Client: The target is a metal-binding protein from Alphaproteobacteria, possibly just one domain of it.

Target sequence: MTAPPITLHVCLGCRAAGDDDADRAGSRLHAALADRLAGRSDIRLSGVDCLSVCKRPVTVALAAPDKWTYVAADAADPDEVAAAAALYASSDDGRVPWRDRPPLLKSGLVACIPPQPETRR

Starting nanobody, numbered sequentially along the chain: QVQLQESGGGLVQPGGSLRLSCAASGSDLSIYSEGWYRQDPGKGRELVALIYSNGGTKYAGSVKGRFTISRDNAKNTVYLEMSSLKPEDTAVYYCNALIKESRYDYGLFWGQGTQVTVSS

Structure prediction before any mutation:
């Protein structure tokens, strides 16, 4: 049995300055990530309408069962986001060592949330 | 289970035309967007065209004015009309769709690709 994929959520509704309704920074980032992550079964690329950090576009989140959840903002470079997702996917519990973190998971980090404690059944 | 099936690829002469189709199967699909991507030999996959549920479209600069994306809602099918084809348009063309998977998110689904070859 293969492990379930991690999920990379991208805020589809995030706008940069000058964006119109049809061409938003979040939608552009998602489309570029579809490119970079094509063929990977370990990363599920998700779109969400809003992650509620509208002033720091684009907002992304990395989540998986039994891993820490990261919420990050100011995501602009699809290569950096893809690299962050790959590091997260390869980690045991979602924690990426500080020295390996791209700027997205340092200065861009909004929150990191411990795994939910619901697995004791 | 959502499945996407591309068709319409093939061999065509420069200056020729092709129509690619991408049929989505599954019940009660709520689609955010559909797109066409292509992968050149030796390069990464690139966006060609997107169509959103509200009808808005976006094209790569290299195909603007030559390719048209459209949707037939009755058939759950997206088309890529390609005209004035050039050898550099040779690639495997993939469709994808961003489809509601839960109350809160959309998941990305891919087809298996169709080969387009423009040969002089």
């Amino acid at each position: 049995m293969t492990a379930p994929p991690i999920t990379l959520h991208v805020c589809l509704g995030c706008r940069a300055a000058g964006d119109d309704d049809a061409d938003r920074a979040g939608s552009r980032l998602h489309a570029a990530l579809a490119d970079r992550l094509a063929g990977r079964s370990d990363i599920r690329l998700s779109g969400v309408d809003c992650l509620s950090v509208c002033k720091r576009p684009v907002t992304v989140a990395l989540a998986a069962p039994d891993k820490w959840t990261y919420v990050a903002a100011d995501a602009a470079d699809p290569d950096e986001v893809a690299a962050a997702a790959a590091l997260y996917a390869s980690s045991d519990d979602g924690r990426v060592p500080w020295r390996d973190r791209p700027p997205l998971l340092k200065s861009g980090l909004v929150a990191c949330i411990p795994p939910q404690p619901e697995t004791r059944r | 289970q959502v499945q996407l099936q591309e068709s319409g690829g093939g061999l065509v002469q420069p200056g020729g035309s092709l129509r690619l189709s991408c049929a989505a199967s599954g019940s009660d699909l709520s689609i955010y967007s559909e797109g066409w991507y292509r992968q050149d030999p030796g390069k990464g996959r690139e966006l060609v065209a997107l169509i959103y549920s509200n009808g808005g479209t976006k094209y790569a600069g290299s195909v603007k004015g030559r390719f048209t994306i459209s949707r037939d809602n009755a058939k759950n099918t997206v088309y890529l009309e390609m005209s004035s084809l050039k050898p550099e348009d040779t690639a495997v063309y993939y469709c994808n769709a961003l489809i509601k998977e839960s109350r809160y998110d959309y998941g990305l689904f891919w087809g298996q690709g169709t080969q387009v070859t423009v040969s002089s």

Consultant: Every structure and outcome here is a computer prediction, with nothing measured in a lab.

Client: What does Y106F do in the binder's CDR3?

Consultant: Computed binding goes down. In the reference, the best design so far, Y106 lies against the target's L12 and G47 and makes a backbone-to-backbone hydrogen bond with G47. Phenylalanine lacks only the hydroxyl, which suggests that group matters, but the variant's placement is too uncertain to show why.

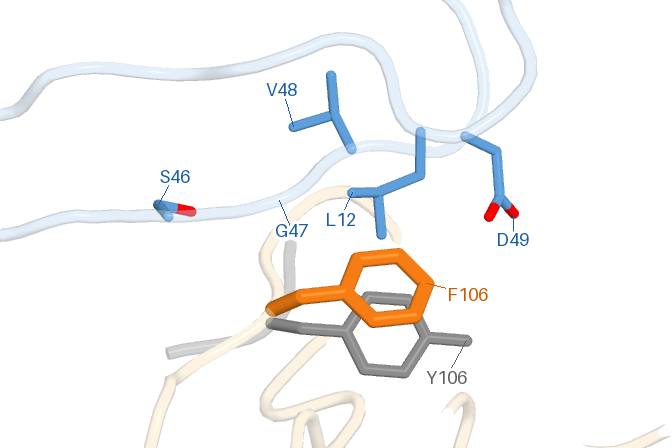
Y106F near the target's L12, G47 and D49, with the old side chain in gray, the new one in orange and target residues in blue. Only one of the repeated predictions is pictured each time, with dashes for its possible hydrogen bonds; a bond that most other predictions lack is treated as absent in the text.

Client: And Y106G, at the same position?

Consultant: The calculation strongly disfavors it, again without a reliable pose. Glycine gives up the ring that covers the target's L12, and its flexibility may also loosen the backbone that pairs with G47.

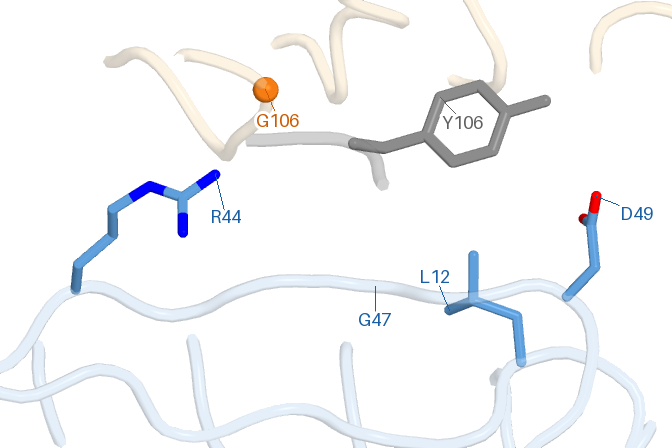
Y106G laid onto the reference pose, near the target's L12, R44, G47 and D49.

Client: What about E101F, also in CDR3?

Consultant: Computed binding is essentially unchanged. E101's salt bridge with the target's R44 disappears, phenylalanine finds no lasting partner, and the binder's D105 loses its hydrogen bond to S46. Meanwhile the binder's K100 and R103 engage the target's D49, through a salt bridge and a backbone hydrogen bond respectively, which may compensate. The reference keeps E101.

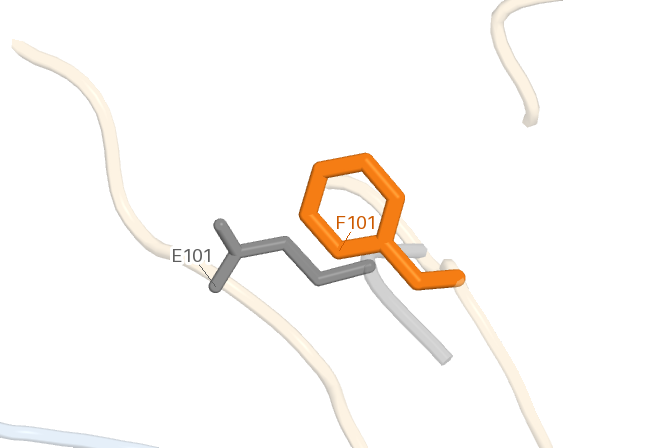
E101F with the old binder laid onto the new pose, and no target residue close enough to be drawn.

Client: How does D105Q fare in that loop?

Consultant: It comes out about level, so it is not carried forward. D105 forms a salt bridge with the target's R44 and a hydrogen bond with S46. Neutral glutamine keeps only S46 as a partner, while the binder's Y104 gains a backbone hydrogen bond with the target's D49. The charge at 105 appears dispensable.

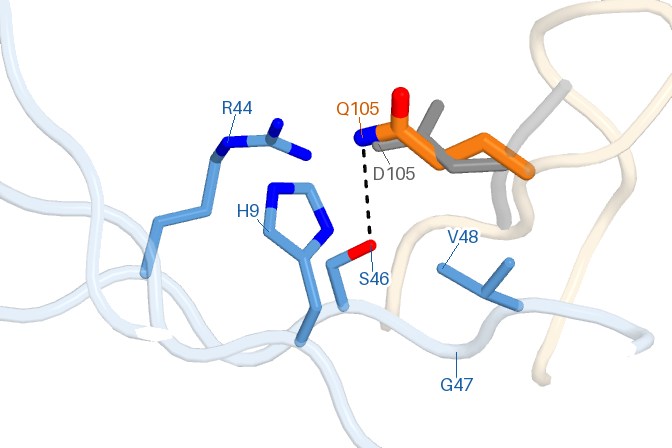
D105Q beside the target's R44 and S46.

Client: Over in CDR2, what happens with Y52L?

Consultant: Computed binding goes down sharply. Y52 rests on A22 in a target loop, and with leucine the binder has no dependable placement. A branched side chain may be a poor substitute for a flat ring there.

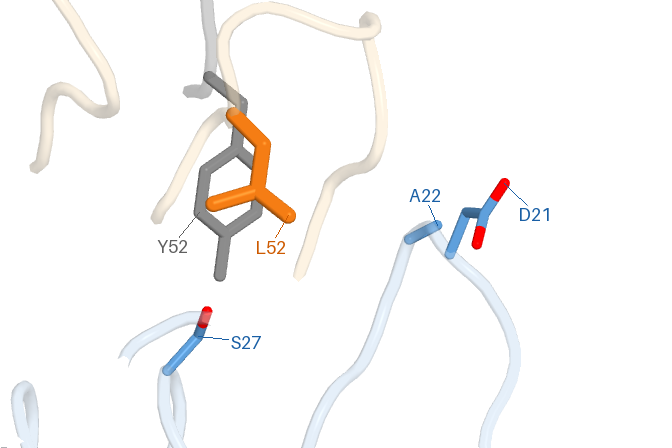
Y52L near the target's D21, A22 and S27.

Client: Back in CDR3, what about Y106L?

Consultant: This is heavily disfavored by the calculation. No trustworthy pose shows what becomes of the contacts with the target's L12 and G47. Leucine is hydrophobic but has neither ring nor hydroxyl, so I infer that greasiness alone is not enough.

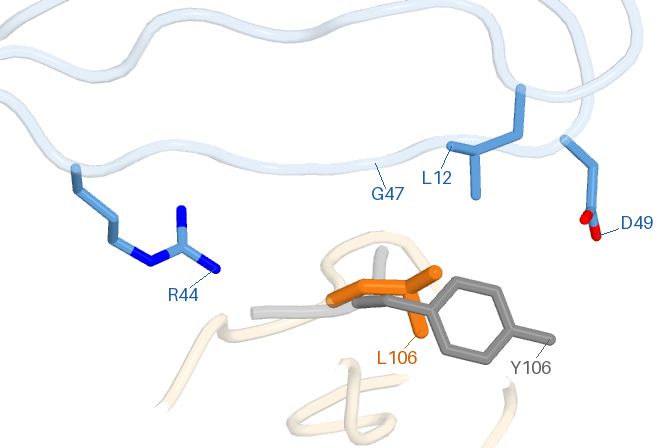
Y106L laid onto the reference pose, near the target's L12, R44, G47 and D49.

Client: What does the next round give, with Y52F?

Consultant: Computed binding goes up, and this design becomes the reference. Phenylalanine keeps tyrosine's contact with the target's A22 and also touches S27 in the nearby helix. Taken with the leucine result, this suggests the site suits an aromatic ring, which may settle in better without a hydroxyl.

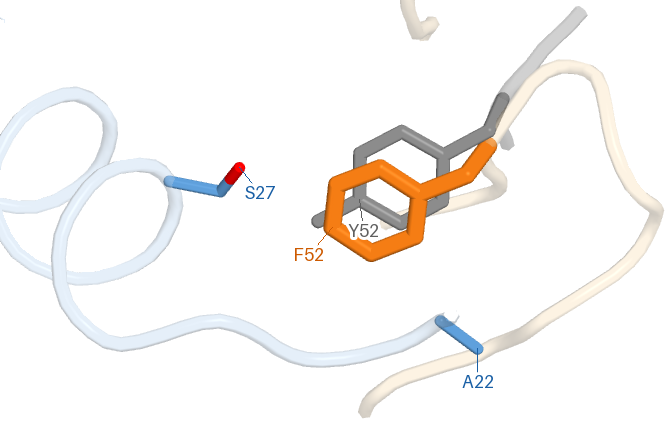
Y52F beside the target's A22 and S27.

Client: And S33Y, in CDR1?

Consultant: The calculation favors it, so it joins F52 in the reference. Serine makes no consistent contact, whereas tyrosine reaches the target helix, lying against H30 and A31 and hydrogen bonding to H30. It plausibly fills space that serine leaves empty. Elsewhere, the binder's Y32 gains a hydrogen bond to the target's L12 backbone and F52 touches D23, though framework residue R45 loses a hydrogen bond with the target's D35.

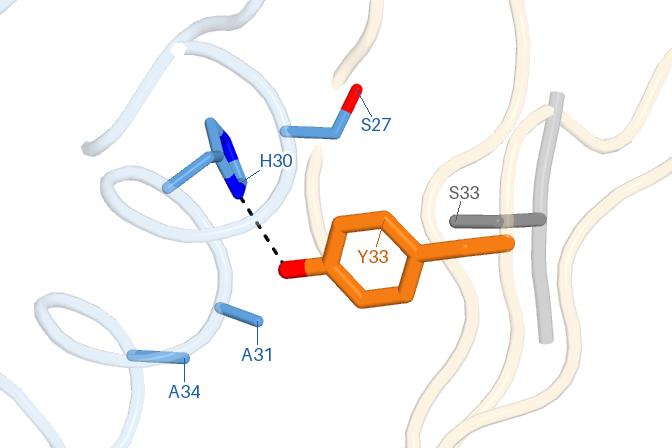
S33Y by the target's S27, H30, A31 and A34.

Client: What comes of K58R, in CDR2?

Consultant: Computed binding rises, and R58 is carried forward as well. Lysine already forms a salt bridge with the target's D23. Arginine keeps it and also lies against the target's R28. That brings like charges together, but flat guanidinium groups can stack, especially near an acid, which may explain the gain. The binder's Y32 also trades its hydrogen bond with the target's S27 for one to the A22 backbone, and nestles against both residues.

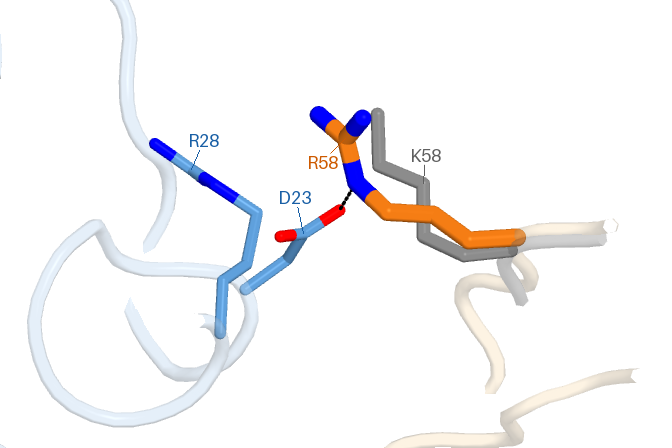
K58R with the target's D23 and R28.

Client: How about D105E, in CDR3?

Consultant: It makes no real difference to computed binding, and D105 stays. The longer glutamate keeps both the salt bridge to the target's R44 and the hydrogen bond to S46, while the binder's E101 loses its own bridge to R44. Aspartate, glutamate and glutamine all bond to S46, which may be why they perform alike.

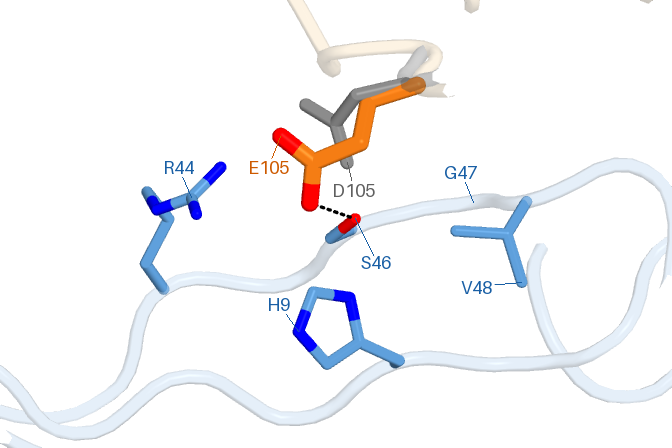
D105E beside the target's R44 and S46.

Client: What does L50M do, in CDR2?

Consultant: It is disfavored by the calculation. Methionine touches the target's A31 just as leucine does, but the binder's Y32 loses its hold on A22. The contacts do not settle the cause, though a longer, more flexible chain may fit less neatly against the helix.

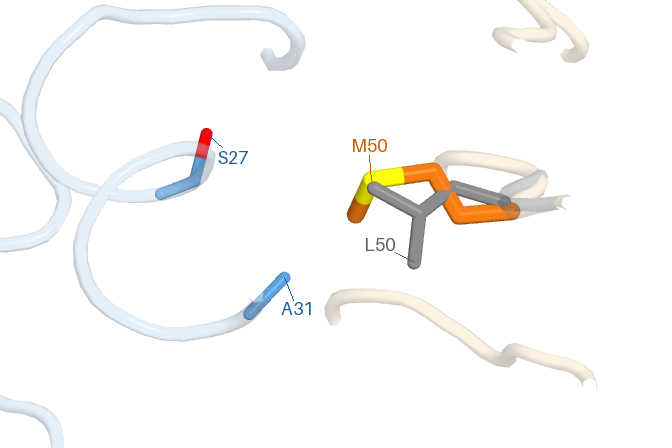
L50M near the target's S27 and A31.

Client: And Y106L, this time on the current reference?

Consultant: Computed binding drops steeply. Leucine still touches the target's L12, but tyrosine's contact and backbone hydrogen bond with G47 are gone. The binder's Y32 also loses its bonds to the L12 and A22 backbones, finding D49 instead. The tyrosine side chain probably helps position CDR3 for pairing with the target's strand.

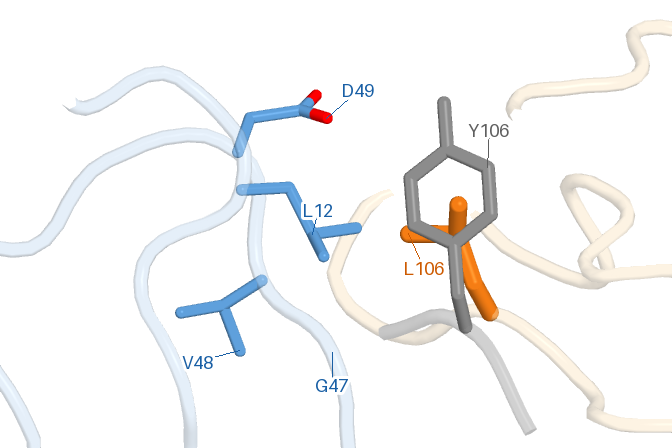
Y106L near the target's L12, G47, V48 and D49.

Client: What about Y32H, in CDR1?

Consultant: The calculation has no clear preference, so Y32 remains. Tyrosine touches the target's L12, A22 and S27 and hydrogen bonds to the L12 and A22 backbones. Histidine keeps the L12 contact and bonds to S27 instead, while the binder's Y106 gains a hydrogen bond to the target's D49. A smaller polar ring seems able to make an equivalent arrangement.

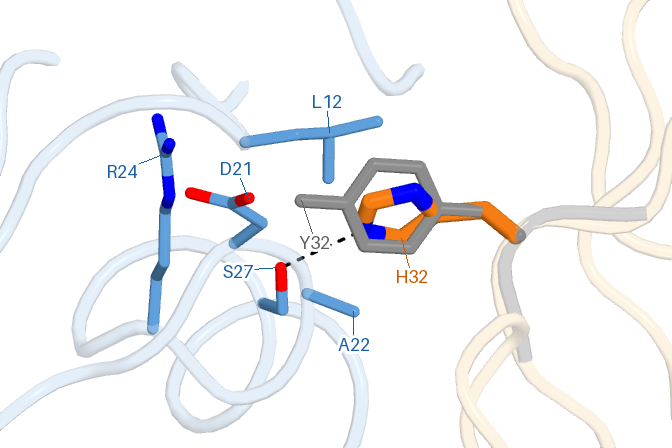
Y32H among the target's L12, A22 and S27.

Client: Returning to CDR2, how does L50W fare?

Consultant: Computed binding goes down by a large margin. Tryptophan keeps leucine's contact with the target's A31 and adds no other, while the binder's Y32 comes away from A22 and S27. With methionine also disfavored, I suspect the space is limited and the bulky ring shifts the binder.

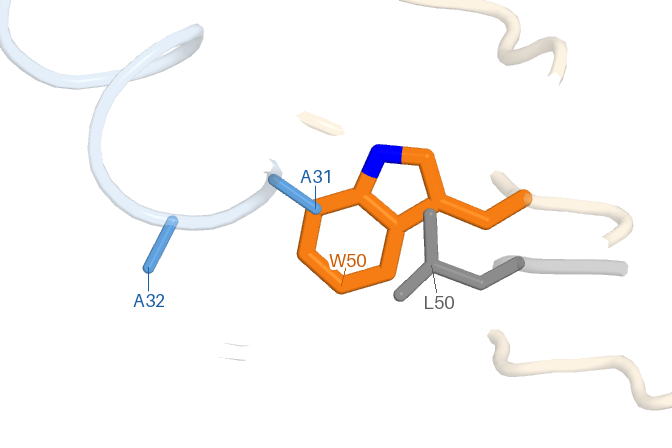
L50W near the target's A31 and A32.

Client: What happens with N54R, in the same loop?

Consultant: The calculation disfavors it. Asparagine hydrogen bonds to the target's D20 and D21 and touches A22. Arginine might seem a natural partner for those acids, yet it keeps only the A22 contact and forms no salt bridge. The binder's Y32 also slips off A22. A short amide probably matches this loop's geometry better than a long charged chain.

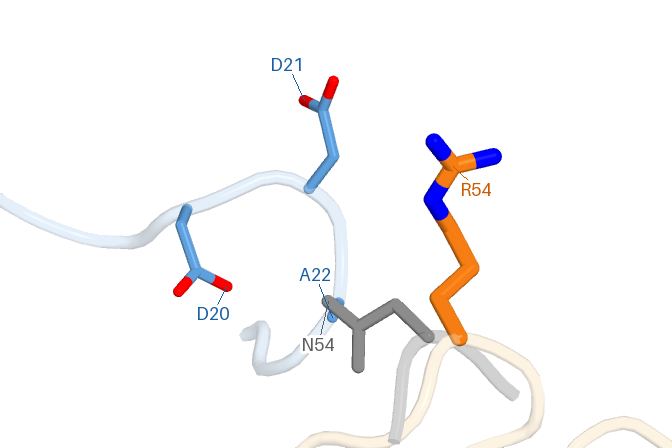
N54R by the target's D20, D21 and A22.

Client: And R58F?

Consultant: Computed binding falls a long way. Arginine's salt bridge with the target's D23 and its contact with R28 both vanish, and phenylalanine makes no persistent contact in their place. The binder's Y32 loses its contacts with A22 and S27 too. Since lysine and arginine both pair with D23, the positive charge is probably what this position most needs.

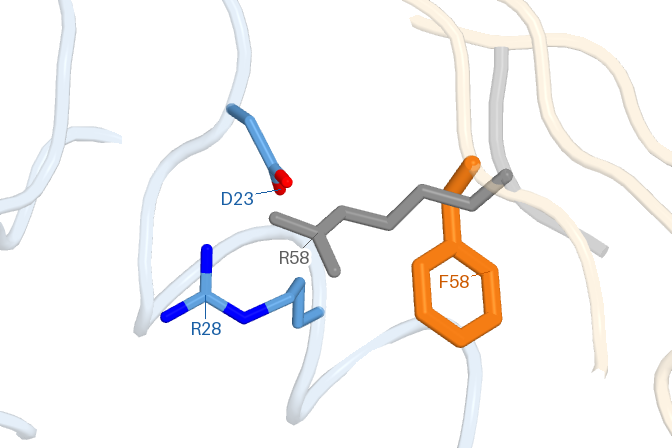
R58F near the target's D23 and R28.

Client: Which design comes out best overall?

Consultant: The one carrying S33Y, Y52F and K58R. Its computed binding is far above that of the starting nanobody, and its interface is predicted with confidence.

Its sequence: QVQLQESGGGLVQPGGSLRLSCAASGSDLSIYYEGWYRQDPGKGRELVALIFSNGGTRYAGSVKGRFTISRDNAKNTVYLEMSSLKPEDTAVYYCNALIKESRYDYGLFWGQGTQVTVSS

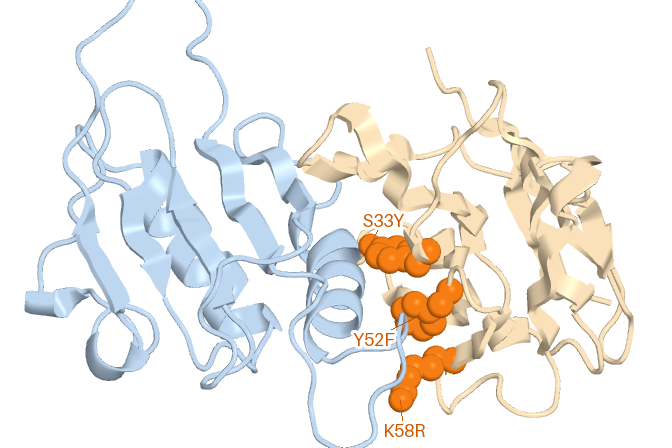
The whole final complex, with the target in pale blue, the binder in pale orange and the side chains that differ from the start as orange spheres.

Client: So what does this target want from a binder?

Consultant: The predictions favor tyrosine at binder position 106, covering the target's L12 and pairing backbones with G47. Against the target helix, they favor tyrosine at 33 for H30 and A31, and a compact leucine at 50 for A31. The binder's L98 and L108 and framework residues Y37, R45 and W110 also line that helix, though no round tests them.

Along the target's acidic loop from D20 to D23, they favor phenylalanine at binder position 52, asparagine at 54 and a positive charge at 58, preferably arginine. There is more freedom at 32, where histidine matches tyrosine, at 105, where glutamate or glutamine can bond to the target's S46, and at 101, whose salt bridge appears optional.

The predictions argue against removing the hydroxyl or ring at 106, losing the ring at 52, putting a longer or bulkier side chain at 50, and replacing the charge at 58 with a hydrophobic ring. They also disfavor arginine at 54, where a nearby opposite charge does not make up for losing well-placed hydrogen bonds.